Mutating a minibinder against an actinomycete acetyltransferase

The target was an acetyltransferase from Actinomycetes, and the sequence used may represent a single domain of the protein. Its binding site combined a largely nonpolar helix face with neighbouring strands and loops.

Target sequence: MWTINPVPVTDPAAQAILRAYLDDVASRYYGRPATVAELDTAMADDPSDDLVPPTGLFLLARSHDGVTGCVGIRVLDVTTAELTRMFVLPGARGRGGGDQLLRAAETAAQALGRERMRLDTRHDLVEARGLYAKHGYREIEAPEQRLYADHWFEKRLALGRQV

Starting minibinder, 82 residues: MSELEKAKELALKLLEALKKNGTVDVDEVLSPEEKKIYEEFLKKHADEIAQIENPYRRARAFILYLHYKTGDERFDSFFNLD

Computed backbone of the complex, before any changes:
């Protein structure tokens, strides 16, 4: 079972997994391993500074063996949050961790007062599409052009556990 | 005890109620004196949360805020209530 907690994006463990996330994204885009210089540039060009209350939140997952994954929530407007930075380390996959991270992200968005969650995925992440469908996300037309954003999903969030 | 430590203990009290009951009512859990501390803390340190009209949503935001600000492991269950 994983323990999922908010952490500042400046935390060394947060920085390490955010770098691993960007490495995965960039390396798939290039069709080859990203270089150190490319990752340094990507980290600088796609900062996570806004993943802090009230504009967002960054969540880190751990098992007894260490960090296993992360997810971020970014506030888009008064009703909508965006799920971003969803990542499970390769050695931690296949154990329901994505379900735990998605539920935690929804809890965070609800606690931030958002009643809608939006996200995008790459076309090659078939398991991610299954995860989102299982949790009640519906595919929508792309609201904008975005690098790596092949599919867009949206879900209305319950107004708390009372409903 | 500091303002932050007082607020942390109130957030933990609300979290315990939320965990036990699946919901939380601030007026049932906090004494009038505790509720005043809670409201004053939000107004001073997290006014955007203080402006949330729904008391249940405001309490959840308060718990999340103290979880983030303090990193106290006693908050670990907040994301395991579902």
């Amino acid at each position: 079972m994983w323990t999922i907690n908010p952490v500042p994006v400046t935390d060394p463990a947060a920085q390490a997994i955010l770098r691993a996330y960007l490495d995965d994204v960039a390396s798939r885009y290039y069709g080859r391993p990203a270089t150190v210089a490319e990752l340094d540039t990507a980290m600088a060009d796609d900062p996570s500074d806004d993943l802090v209350p009230p504009t967002g939140l960054f969540l880190l997952a751990r098992s007894h063996d260490g960090v296993t994954g992360c997810v971020g929530i970014r506030v888009l407007d008064v009703t909508t949050a965006e799920l971003t930075r969803m990542f499970v380390l390769p050695g931690a996959r296949g154990r329901g961790g994505g379900d735990q991270l998605l539920r935690a992200a929804e809890t965070a968005a609800q606690a931030l007062g958002r009643e809608r969650m939006r996200l995008d995925t790459r076309h090659d992440l078939v398991e991610a599409r299954g995860l989102y469908a299982k949790h009640g996300y519906r595919e929508i037309e792309a609201p904008e052009q975005r690098l790596y954003a092949d599919h867009w999903f949206e879900k209305r969030l319950a107004l708390g556990r009372q409903v | 005890m500091s303002e932050l430590e007082k607020a942390k203990e109130l957030a933990l009290k609300l979290l315990e109620a939320l965990k036990k009951n699946g919901t939380v009512d601030v007026d049932e859990v906090l004494s009038p004196e505790e509720k005043k501390i809670y409201e004053e803390f939000l107004k001073k340190h997290a006014d955007e949360i203080a402006q949330i009209e729904n008391p249940y949503r405001r309490a959840r935001a308060f718990i999340l805020y103290l979880h983030y600000k303090t990193g106290d492991e006693r908050f670990d269950s907040f994301f395991n209530l579902d």

All structures and binding effects described here were predicted by computation and were not measured in a laboratory.

In the starting model, the binder met the target mainly through its fourth and fifth helices. Binder residues Arg60, Leu64, Phe78 and Phe79 lay along the target helix that includes Ala104 to Leu112. On one side, the binder's His67 and Asp76 hydrogen-bonded to target Asn5, and on the other, its Tyr56 and Arg57 reached the loop near the target's C terminus. Each trial altered the best design so far, called the parent, and was judged against it. All mutations were in the binder.

Trial 1. Arg60Met, in helix 4, scored about level with the parent. Arginine had rested against target Gln110 and Ala111, whereas methionine only grazed Ala111. Nearby, binder Tyr56 gained contact with target Arg161, and binder Arg57 lost contact with target Leu159. These shifts may have roughly cancelled, and the parent was retained.

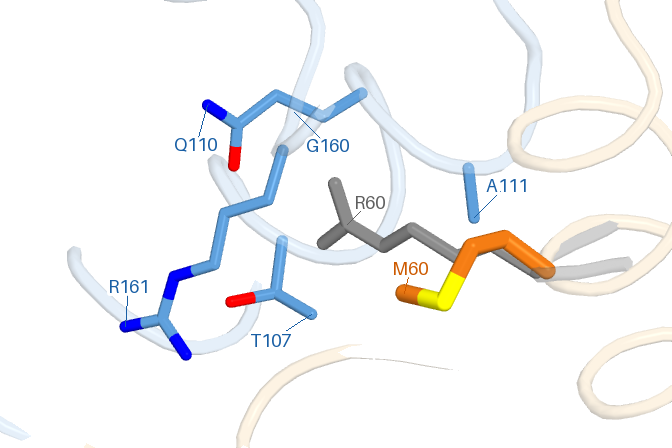
Arg60Met near target Thr107, Gln110 and Ala111, with the old side chain in gray, the new one in orange and target residues in blue. Only one of the repeated predictions is pictured each time, with dashes for its possible hydrogen bonds; the description keeps to bonds found in a majority of the models.

Trial 2. Leu64Trp, one turn further along helix 4, was predicted to be very harmful. Leucine had nestled among target Leu57, Ala111 and Leu112, but with tryptophan the binder could not be placed reliably on the target. The large indole ring was probably too bulky for this nonpolar patch, although there was no dependable structure to confirm that. Leu64 stayed.

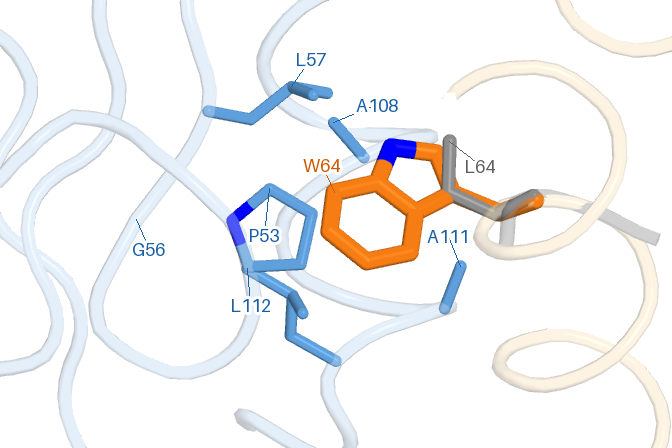
Leu64Trp with target Leu57, Ala108, Ala111 and Leu112.

Trial 3. His67Tyr, also in helix 4, scored above the parent. Both rings lay against target Asn5 and Pro6, but histidine's hydrogen bond to Asn5 gave way to one from tyrosine to the backbone of target Ile4. Tyrosine's longer reach may have let it combine ring packing and hydrogen bonding more comfortably along this strand. The variant became the parent.

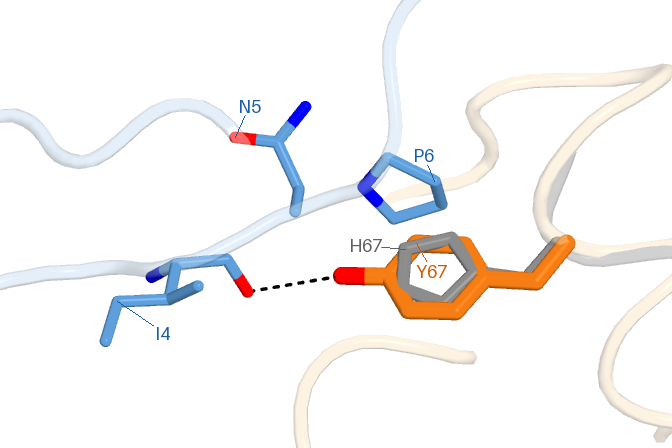
His67Tyr beside target Ile4, Asn5 and Pro6.

Trial 4. Glu48Tyr in helix 3 and Leu64Gln in helix 4 together scored far below the parent. Glu48 had touched target Pro54, and Leu64 had covered target Leu57, Ala111 and Leu112. The variant gave no trustworthy binding arrangement to compare with these. Burying a polar amide among nonpolar side chains is a plausible cause, but the tyrosine's share could not be separated out. Both mutations were dropped.

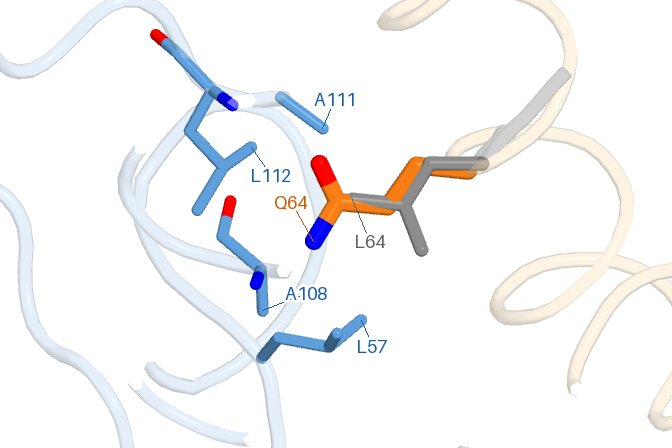
Leu64Gln, with the variant overlaid on the parent's pose, near target Leu57, Ala108, Ala111 and Leu112.

Trial 5. In helix 5, Phe79Ile was predicted to be harmful. The phenyl ring had spanned target Leu59, Ala104, Thr107 and Ala108, while isoleucine reached only the alanines. Binder Phe78 also lost its contact with target Thr107. Hydrophobicity alone seemed insufficient here, since the shorter, branched side chain did not bridge the target's helix and strand. Phe79 was kept.

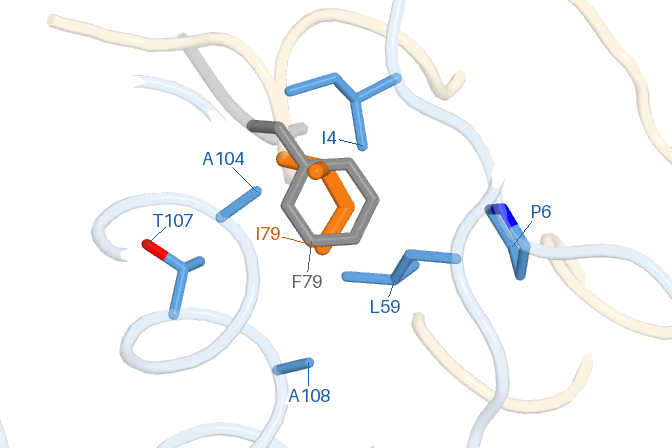
Phe79Ile among target Leu59, Ala104, Thr107 and Ala108.

Trial 6. Tyr67Trp scored below the parent. Tryptophan still leaned on target Asn5 and Pro6 but lacked the hydrogen bond to the Ile4 backbone. New contacts, from binder Leu64 to target Ala108 and from binder Phe79 to target Ile4, did not make up the difference. A well-placed hydroxyl appeared to be worth more than extra ring surface, and Tyr67 remained.

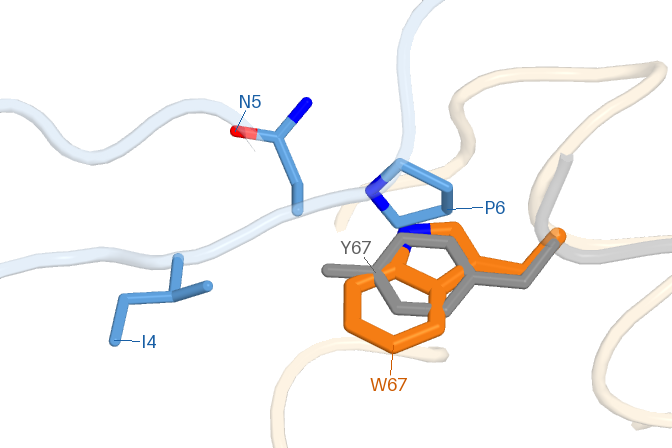
Tyr67Trp next to target Ile4, Asn5 and Pro6.

Trial 7. Glu48Asp in helix 3 and Ala61Gly in helix 4 were predicted to be helpful as a pair. Aspartate preserved the contact with target Pro54. Alanine had only brushed target Ala111, whereas glycine formed a backbone-to-backbone hydrogen bond with it. Binder Ile52 also reached target Gly113, binder Leu64 met target Ala108, and binder Tyr67 gained a hydrogen bond to target Asn5. Removing a methyl group may have let the helices approach more closely, though neither mutation was tested alone. Both were carried forward.

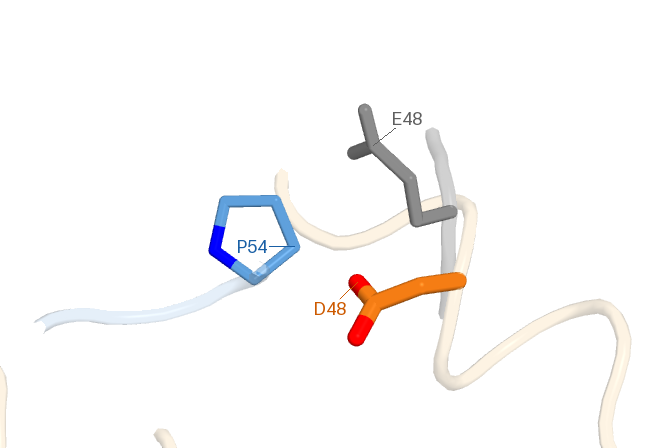
Glu48Asp beside target Pro54.

Trial 8. With Tyr56Arg and Gly61Ala, both in helix 4, the design scored far below the parent. Tyrosine had lain against target Arg161, while the new arginine touched target Val163. Alanine at position 61 again made only glancing contact with target Ala111, without the backbone hydrogen bond. Binder Ile52 left target Gly113, and binder Tyr67 and Asp76 lost their hydrogen bonds to target Asn5. Charge repulsion near Arg161 and crowding by the restored methyl group could each have contributed. Neither mutation was kept.

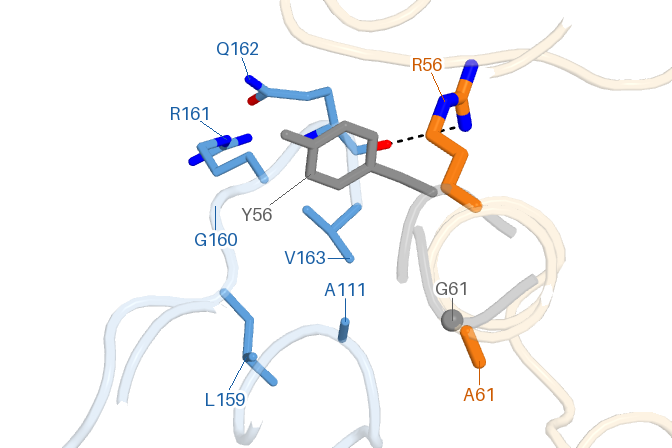
Tyr56Arg and Gly61Ala with target Ala111, Arg161 and Val163.

Trial 9. Leu64Arg was predicted to be severely harmful. The parent's leucine sat among target Leu57, Ala108, Ala111 and Leu112, and with arginine no reliable complex emerged. A long, charged side chain would probably find little here to repay the loss of surrounding water. Together with the tryptophan and glutamine variants, this suggested a need for a nonpolar residue of moderate size. The parent was unchanged.

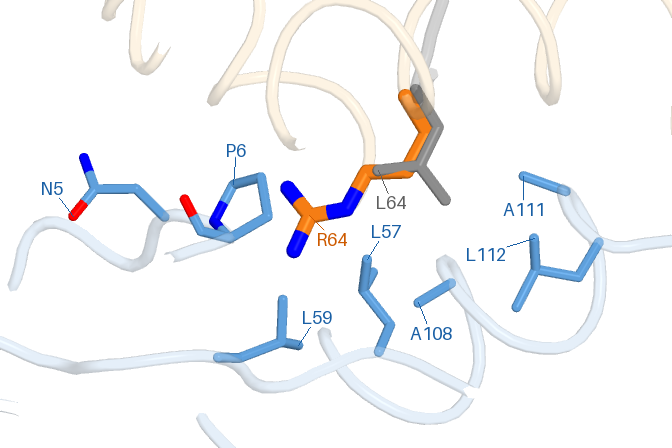
Leu64Arg, with the variant overlaid on the parent's pose, among target Leu57, Ala108, Ala111 and Leu112.

Trial 10. Tyr56Glu scored above the parent. The side chain's contact moved from target Arg161 to Leu159. Binder Arg57 gained contact with target Gly113 and a hydrogen bond to the backbone of target Leu157, while binder Arg60 reached Leu159. Meanwhile, binder Leu64, Tyr65 and Tyr67 lost packing against target Ala108, Pro53 and Asn5, respectively. A smaller, acidic residue may have suited this arginine-bearing loop and helped its own neighbours settle against it, although no salt bridge was seen. Glu56 joined the parent.

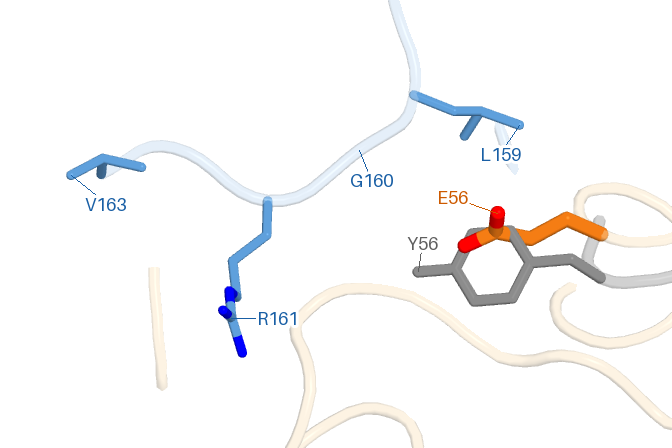
Tyr56Glu near target Leu159, Gly160, Arg161 and Val163.

Trial 11. Combining Tyr38Met in helix 2 with Tyr67His was predicted to be harmful. Position 38 had no lasting contact with the target before or after. Histidine, like tyrosine, hydrogen-bonded to target Asn5 and touched Pro6, and some nearby packing was gained. Further away, binder Glu56 lost target Leu159, and binder Arg57 lost both its contact with target Glu115 and its bond to the Leu157 backbone. The result agreed with the earlier preference for Tyr67, but the local contacts did not explain it, and Met38 might have affected the binder's fold. Both mutations were discarded.

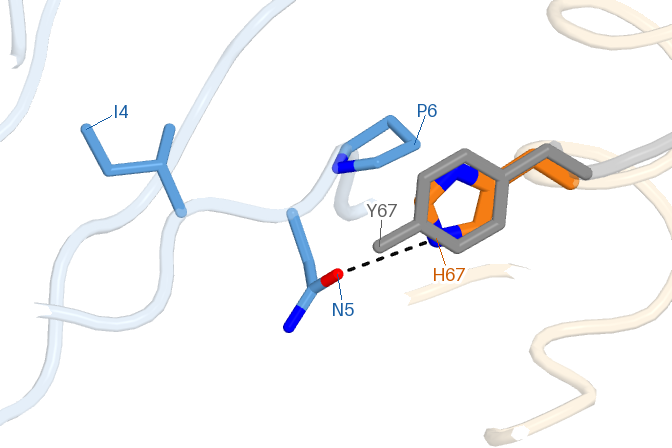
Tyr67His alongside target Ile4, Asn5 and Pro6.

Trial 12. Tyr68Asp, in helix 4, scored below the parent. Tyrosine had covered target Val52, Pro53 and Leu57, whereas aspartate made no consistent contact. Binder Asp48 and Leu64 also parted from target Pro54 and Leu112, respectively, and the bond between binder Gly61 and target Ala111 disappeared. A short, charged side chain was probably a poor substitute for a broad ring on this nonpolar surface. Tyr68 was retained.

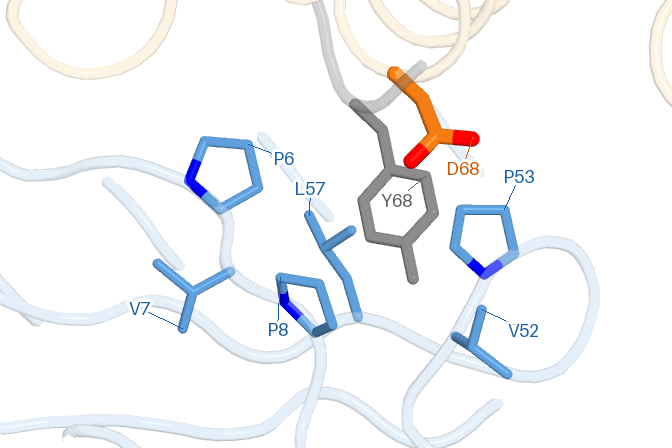
Tyr68Asp with target Pro6, Val52, Pro53 and Leu57.

Trial 13. Ile52Trp, in the loop before helix 4, was predicted to be harmless but no real help. Isoleucine had touched target Gly113, and tryptophan extended this to Ala111 and Leu112. Binder Tyr68 gained target Pro6, but binder Asp48 lost target Pro54, and binder Gly61 lost its hydrogen bond to Ala111. The larger ring seemed to trade some contacts for others, and the parent stayed as it was.

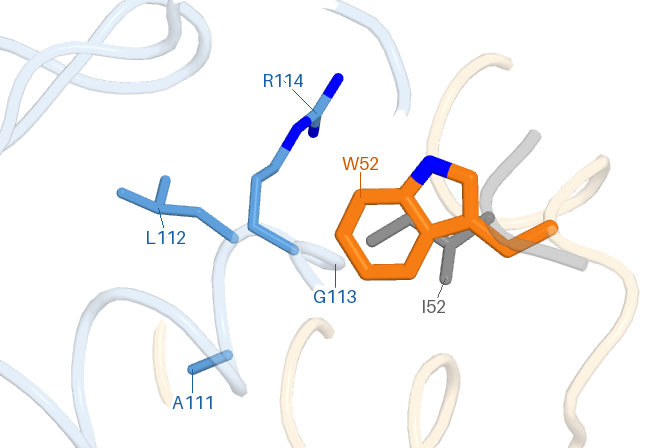
Ile52Trp near target Ala111, Leu112, Gly113 and Arg114.

Trial 14. Arg60Met, made this time in the current parent, scored above it. Arginine had touched target Ala111 and Leu159, while methionine lay along the target helix against Thr107, Gln110 and Ala111. Binder Tyr68 gained target Pro6, although binder Gly61 lost its backbone bond and binder Leu64 lost target Leu112. The same mutation had made little contact and little difference in trial 1, so the intervening changes had probably positioned its flexible, nonpolar chain more favorably. A neutral mutation can thus be worth revisiting once its surroundings change. Met60 was adopted.

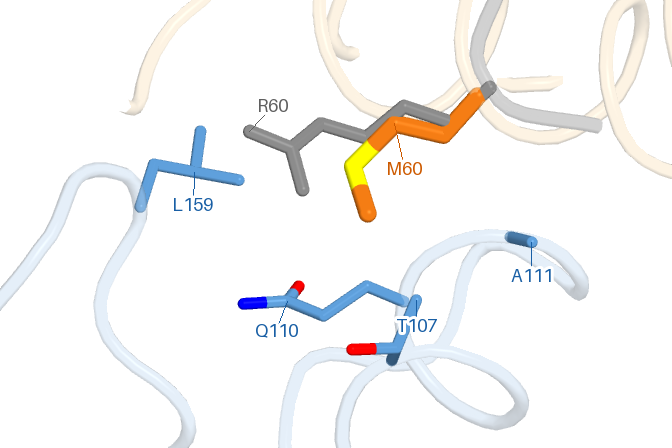
Arg60Met with target Thr107, Gln110, Ala111 and Leu159.

Trial 15. Arg57Leu, in helix 4, was predicted to be harmful. Arginine had hydrogen-bonded to target Gln110 and the backbones of Arg114 and Leu157, while lying against Gln110, Gly113, Glu115 and Leu159. Leucine kept only the packing against Gln110. Contacts elsewhere shifted both ways, with binder Leu64 gaining target Ala108 and Leu112 and binder Glu56 losing target Leu159, among others. Leucine lacks arginine's reach and hydrogen-bond donors, which probably accounted for the decline. Arg57 stayed.

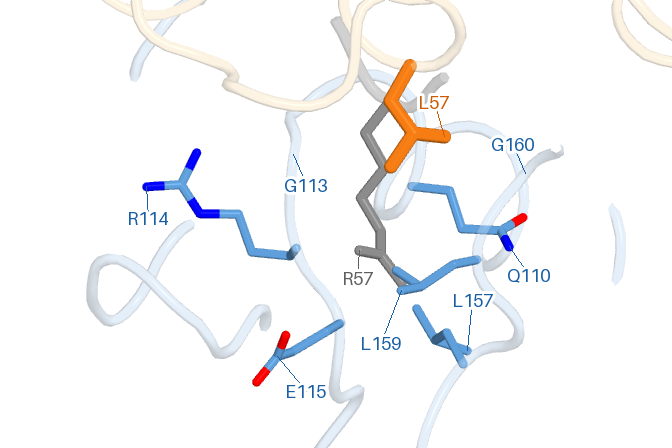
Arg57Leu among target Gln110, Arg114, Glu115, Leu157 and Leu159.

The best design overall came from trial 14 and carried Glu48Asp, Tyr56Glu, Arg60Met, Ala61Gly and His67Tyr. It scored far above the starting design, and its interface was predicted with confidence.

Final sequence: MSELEKAKELALKLLEALKKNGTVDVDEVLSPEEKKIYEEFLKKHADDIAQIENPERRAMGFILYLYYKTGDERFDSFFNLD

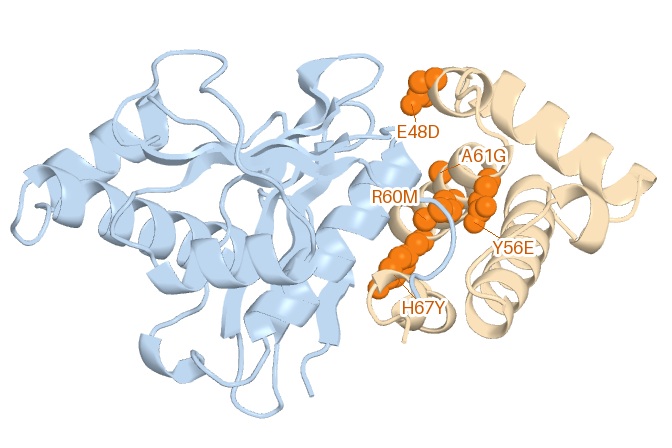
The final complex, with the target in pale blue, the binder in pale orange and side chains that differ from the start as orange spheres.

For this target, the predictions favored a closely fitted nonpolar centre, supplied by binder helices 4 and 5. Binder position 64 was the least forgiving and favored leucine against target Leu57 and Ala111. Aromatic rings were preferred at binder position 79, bridging the target's helix and strands, and at position 68, over target Val52 and Pro53. Binder Met60 suited the target helix once the other mutations were present. Binder Phe78 and Asp76 also contacted the target but were never varied.

Around that centre, the predictions favored side chains able to reach hydrogen-bond partners, namely binder Tyr67 at the target's Ile4–Pro6 strand and binder Arg57 between target Gln110 and the adjoining loops. Glutamate was preferred at binder position 56. Binder Gly61 and Asp48 were favored as a pair, although the glycine's backbone bond did not persist in the final model. The predictions argued against bulky or polar residues at binder position 64, replacing the rings at 68 or 79 with short side chains, histidine or tryptophan at 67, and giving up the arginine at 57.